Side-chain replacements in a minibinder against a uroporphyrinogen decarboxylase domain protein

The target is a uroporphyrinogen decarboxylase (URO-D) domain-containing protein from a Flavobacteriales bacterium.

Target sequence: MESILLKTIKGEKTSRPPVWFMRQAGRILPNYMKLKESFSFHELMNDKELASKVTLLPISDLSVDAAILFSDILVIPHALGLEVEFKKTGPIFNNPLNIGSKASDLIFDSKKLDYIYNNIKQINLDKNEQTPLIGFCGGPLTVFLLCLNMRVLKIT

Starting binder sequence: MEDFKDYILLLSKLMVPMLKMLLDIYKEAKENGKSKEEILMKVIKEFVKRMKKKYPKNDNPDVKRFVQGVIKSLEKQLAELEKRQ

All structures and binding outcomes described here are computed predictions, not measurements.

When K20M, L22V and L40Y are put into the binder, predicted affinity falls sharply. In the starting design, K20 in helix 1 hydrogen-bonds to the backbone of target L106, L22 rests on target P140, L141 and F144, and L40 in helix 2 meets target L141 and I155. The variant cannot be placed reliably on the target, so its contacts cannot explain the loss.

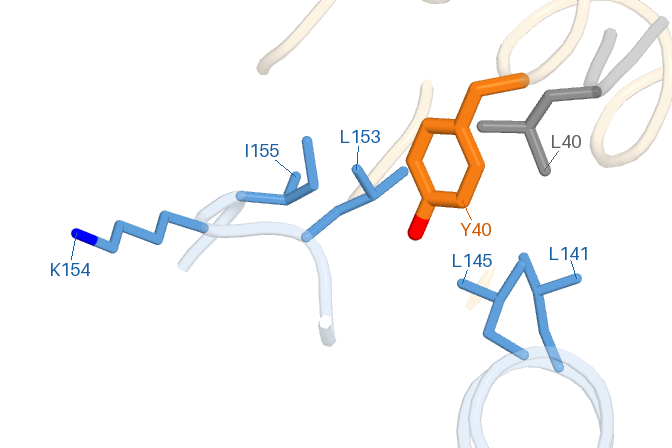
L40Y near target L141, L145 and I155, with the old side chain gray, the new one orange and target residues blue. These views use one predicted model apiece and draw its polar contacts as dashes; a bond that most other predictions lack is treated as absent in the text.

The K5M, L19A and K20V variant is predicted to perform far worse than the incumbent, still the starting design. These helix 1 positions originally reach target Y117 (K5), P77, V143 and F144 (L19), and A103 and L106 (K20). Alanine at 19 may leave a hydrophobic cavity, but no dependable pose supports that inference.

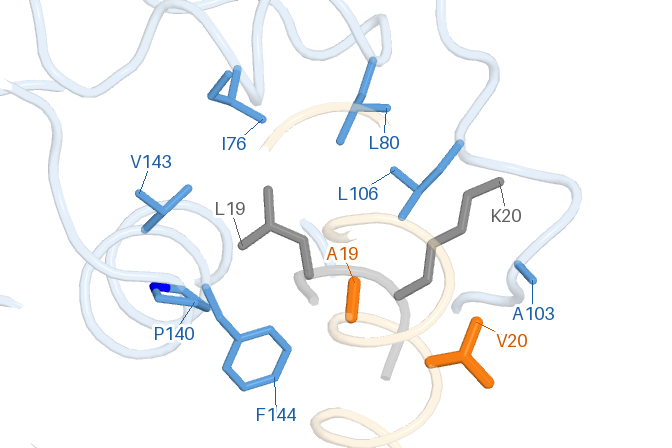
L19A and K20V near target A103, L106, V143 and F144.

Applied alone, F4W is predicted to benefit binding. This helix 1 residue keeps target I120 and G135 and exchanges target L69 for L133, while binder Q77 loses target T156. The larger indole plausibly covers this nonpolar patch more fully. The variant becomes the incumbent, and W4 is carried forward.

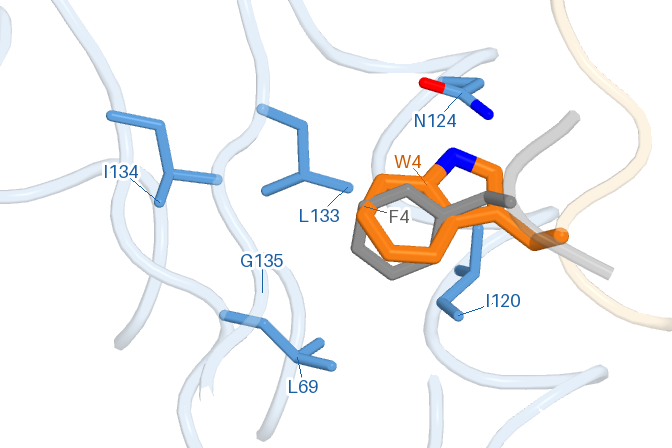
F4W near target L69, I120, L133 and G135.

If L9R, L11E and M15S are made in helix 1, the binder is expected to bind worse than the incumbent. M15 spans target I76, P140 and V143, whereas serine reaches only I76. E11 brings a carboxylate against target C137, and R9 only grazes target Y117. Lost hydrophobic packing and a partly buried charge are both plausible causes.

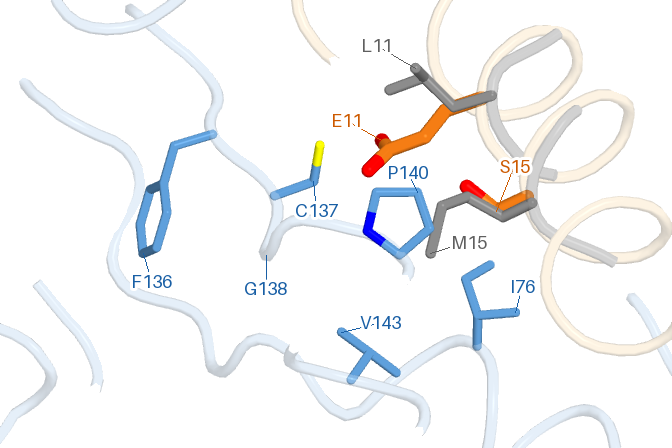
M15S and L11E near target I76, C137, P140 and V143.

According to the prediction, W4L, L9H and R84E make the binder worse at holding the target. L4 retains target I120 and L133 but loses G135, H9 settles against target Y117, and position 84 in helix 3 has no lasting contact either way. The result fits a preference for bulk at position 4, without isolating it.

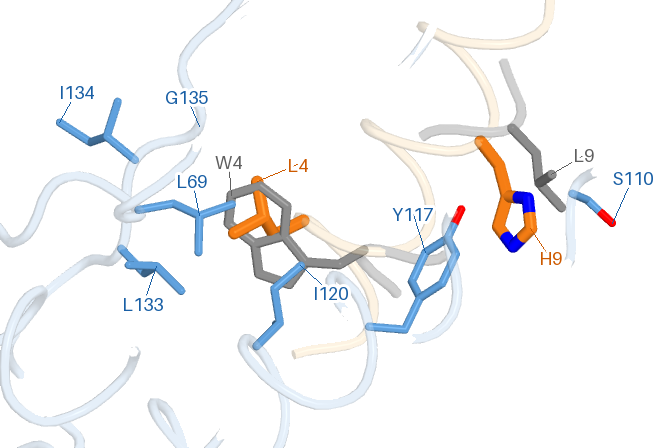
W4L and L9H near target Y117, I120, L133 and G135.

When M1A, L23H and Y26F are introduced, computed affinity falls steeply. Alanine in the binder's N-terminal loop gives up target I120. In helix 1, H23 keeps target S101 and F144 but trades K102 and A103 for L97 and a hydrogen bond to the N98 backbone, while F26 adds target I99. The new contacts apparently fail to compensate for the lost packing.

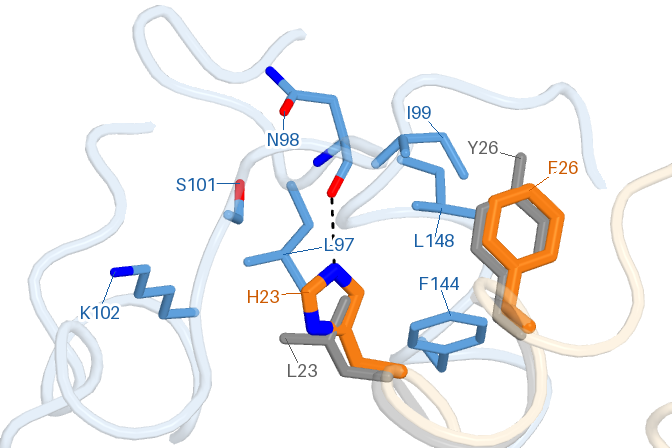
L23H and Y26F near target N98, I99, S101 and F144.

The L22F, L40I and V43A variant performs worse than the incumbent in the prediction. F22 meets the same target residues as leucine, but helix 2 positions 40 and 43 both lose touch with target L141. Binder F47 also leaves target P140, although binder K36 gains target M150. Helix 2 may therefore sit less snugly.

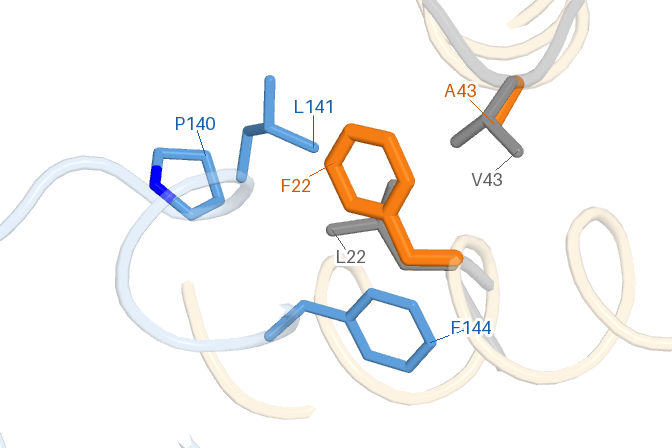
L22F and V43A near target P140, L141 and F144.

On its own, L9R is predicted to be about neutral for binding, and the incumbent stays. Leucine only brushes target S110 and Y117, and arginine only Y117, as suits a peripheral site where a charge can remain solvated. This suggests that the earlier loss with L11E and M15S owes little to R9.

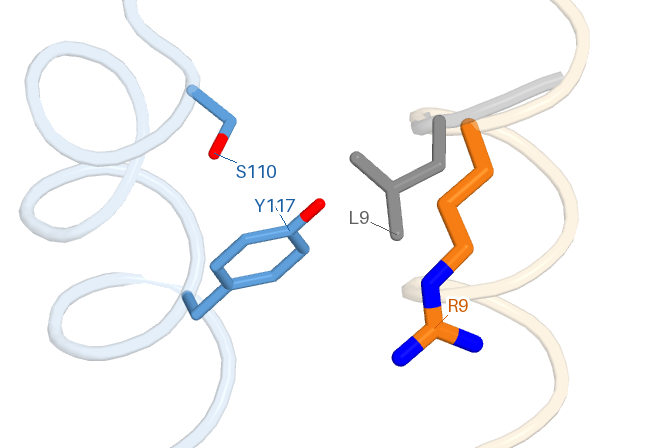
L9R near target S110 and Y117.

With M1L, M15I and K20Y made, the binder is expected to bind far worse. L1 loses target I120, and I15 keeps target I76 but not P140 or V143. Y20 preserves the contacts of lysine, including the hydrogen bond, though binder L23 loses target A103. Branched side chains may lack the reach of the two methionines, despite being similarly hydrophobic.

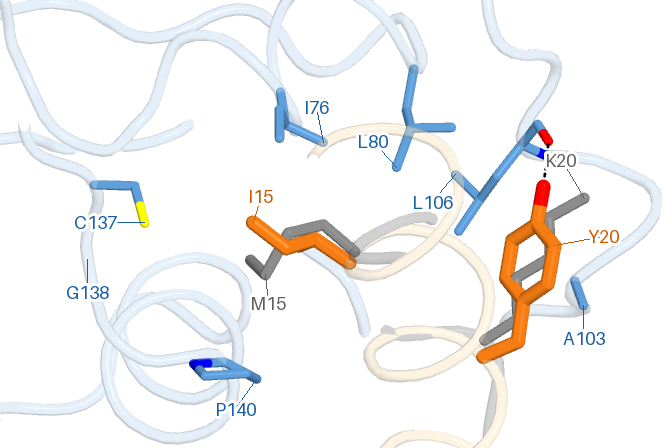
K20Y and M15I near target I76, A103, L106 and P140.

As modelled, M1H, W4A and M15T leave the binder much worse at holding the target. H1 loses target I120, A4 loses target L133 and G135, and T15 retains only target I76. The binder shifts, bringing its Y7 onto target L69, I116 and I120, perhaps to fill space that tryptophan vacates.

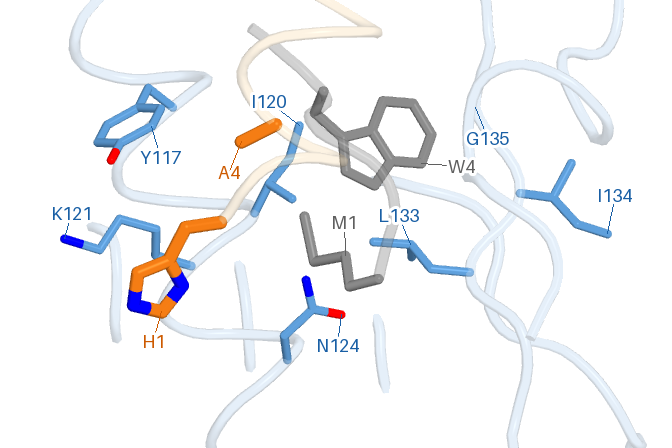
W4A and M1H near target Y117, I120, L133 and G135.

When K27Y alone is put into helix 1, predicted affinity falls. Lysine lies against target I99 and hydrogen-bonds to the S101 backbone, whereas tyrosine bonds to the backbone of target N98 and I99. Binder L23 again loses target A103, suggesting that the ring engages this target loop at the expense of neighbouring packing.

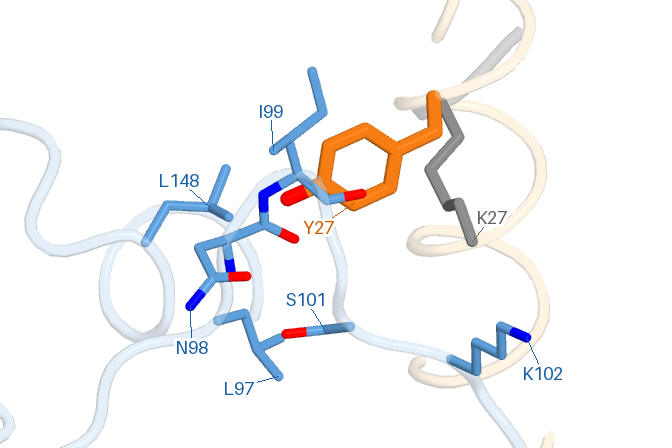
K27Y near target N98, I99 and S101.

The M1H variant is predicted to perform worse than the incumbent. Methionine lies on target I120, while the more polar histidine finds no stable partner. Since nothing else is replaced, the binder's first residue appears to provide useful hydrophobic contact despite sitting in a loop.

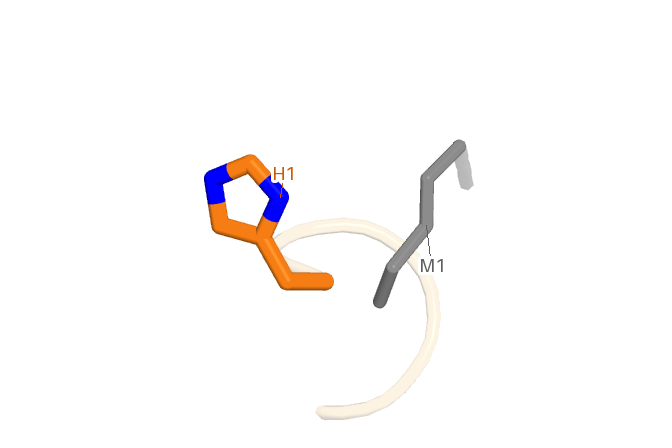
M1H, with the old binder laid onto the new pose and no target residue close enough to be drawn.

Together, S12K, K20I and K27R are predicted to be detrimental to binding. Along helix 1, K12 still meets target F108, but I20 loses both packing and hydrogen bonding with target L106. R27 bonds to the backbone of target I99 and S101 without packing against I99, and binder L23 loses target A103. A looser fit along this stretch may be responsible, though no single replacement can be blamed.

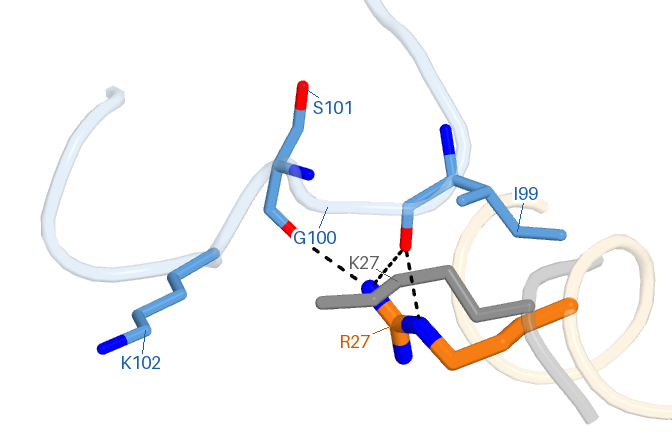
K27R near target I99, G100, S101 and K102.

If M15T, L22V and K27Y are made, binding is expected to be far worse. No trustworthy pose emerges, so the new contacts are unknown. K27Y is already unfavorable alone, and shortening binder M15 and L22 plausibly adds to the damage by withdrawing packing around target P140.

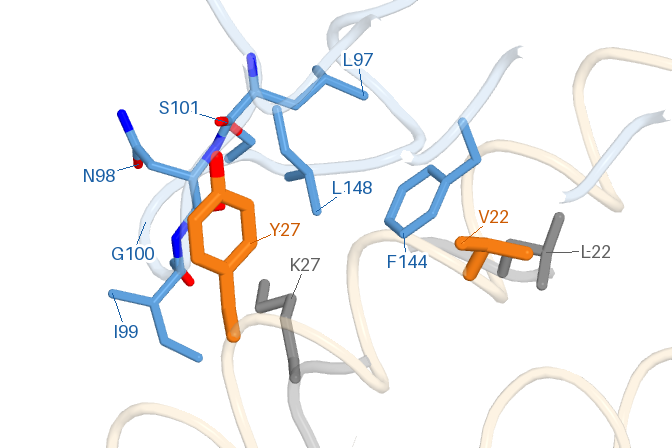
K27Y and L22V, laid onto the earlier design's pose, near target I99, S101, F144 and L148.

According to the prediction, R84A makes the binder no appreciably better or worse at holding the target, and it is not retained. Neither side chain at this helix 3 position keeps a contact with the target, which probably explains the tolerance.

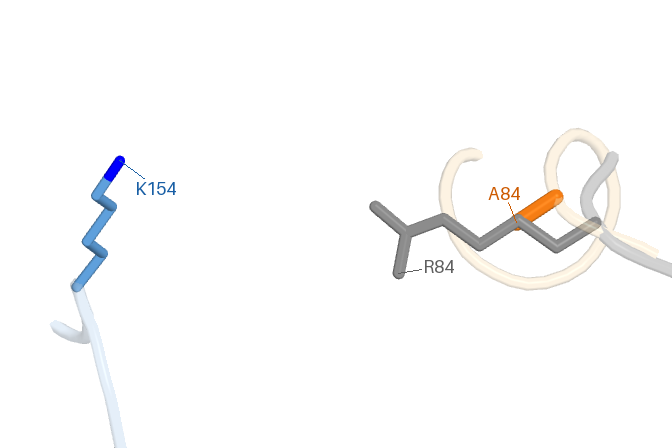
R84A near target K154.

When Y7F, L9R and V70N are put into the binder, predicted affinity rises, and this variant becomes the incumbent. Position 7 in helix 1 has no persistent contact before or after, R9 skims target Y117, and N70 in helix 3 rests on target P140 as valine does. These contacts do not explain the gain. L9R is about neutral alone, but the contributions within this combination remain unresolved.

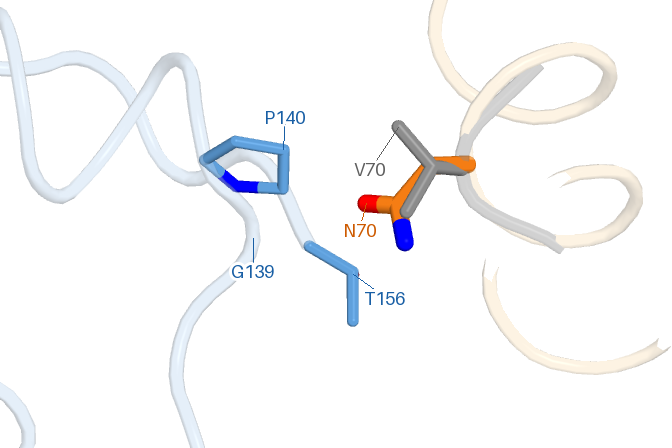
V70N near target G139, P140 and T156.

The best design overall thus carries F4W, Y7F, L9R and V70N. It is predicted to bind far better than the starting design, with a confidently modelled interface.

Final binder sequence: MEDWKDFIRLLSKLMVPMLKMLLDIYKEAKENGKSKEEILMKVIKEFVKRMKKKYPKNDNPDVKRFVQGNIKSLEKQLAELEKRQ

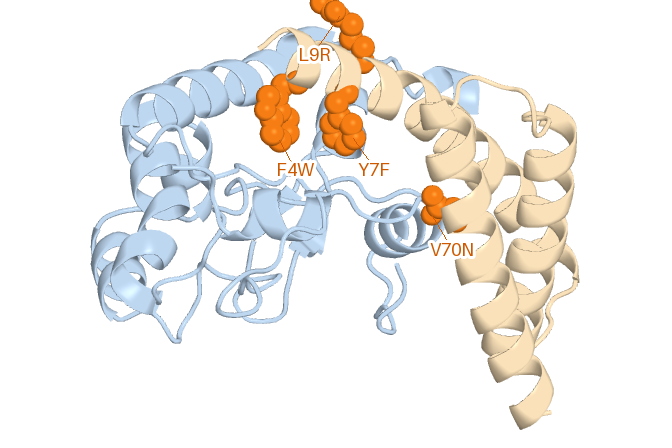
The whole final complex, with the target pale blue, the binder pale orange and the side chains that differ from the start as orange spheres.

The predictions favor a binder that lays a long, largely hydrophobic helix across this target. At one end they prefer tryptophan at position 4, against target I120, L133 and G135, and methionine at position 1, against target I120, and single replacements support both preferences. In the middle, binder M15, L19, L22 and L23 cover the nonpolar surface around target I76, P140, V143 and F144, with Y26 extending to target L148. Binder L40, I44, F47 and L74 support them from the other helices, at target P140 and L141. A long, flexible side chain at 15 and leucines at 19, 22, 23 and 40 appear suitable, although that evidence comes only from combined replacements.

Along target I99 to L106, the favored designs keep lysines at binder positions 20 and 27, which combine packing with hydrogen bonds to the target backbone. Binder positions 9 and 84 tolerate a change of charge, and F7 and N70 are supported only in combination with R9. The predictions discourage shrinking the central hydrophobic residues or making them polar, replacing either M1 or M15 with a branched residue, and placing tyrosine at 27, where new hydrogen bonds do not appear to repay the disturbed packing.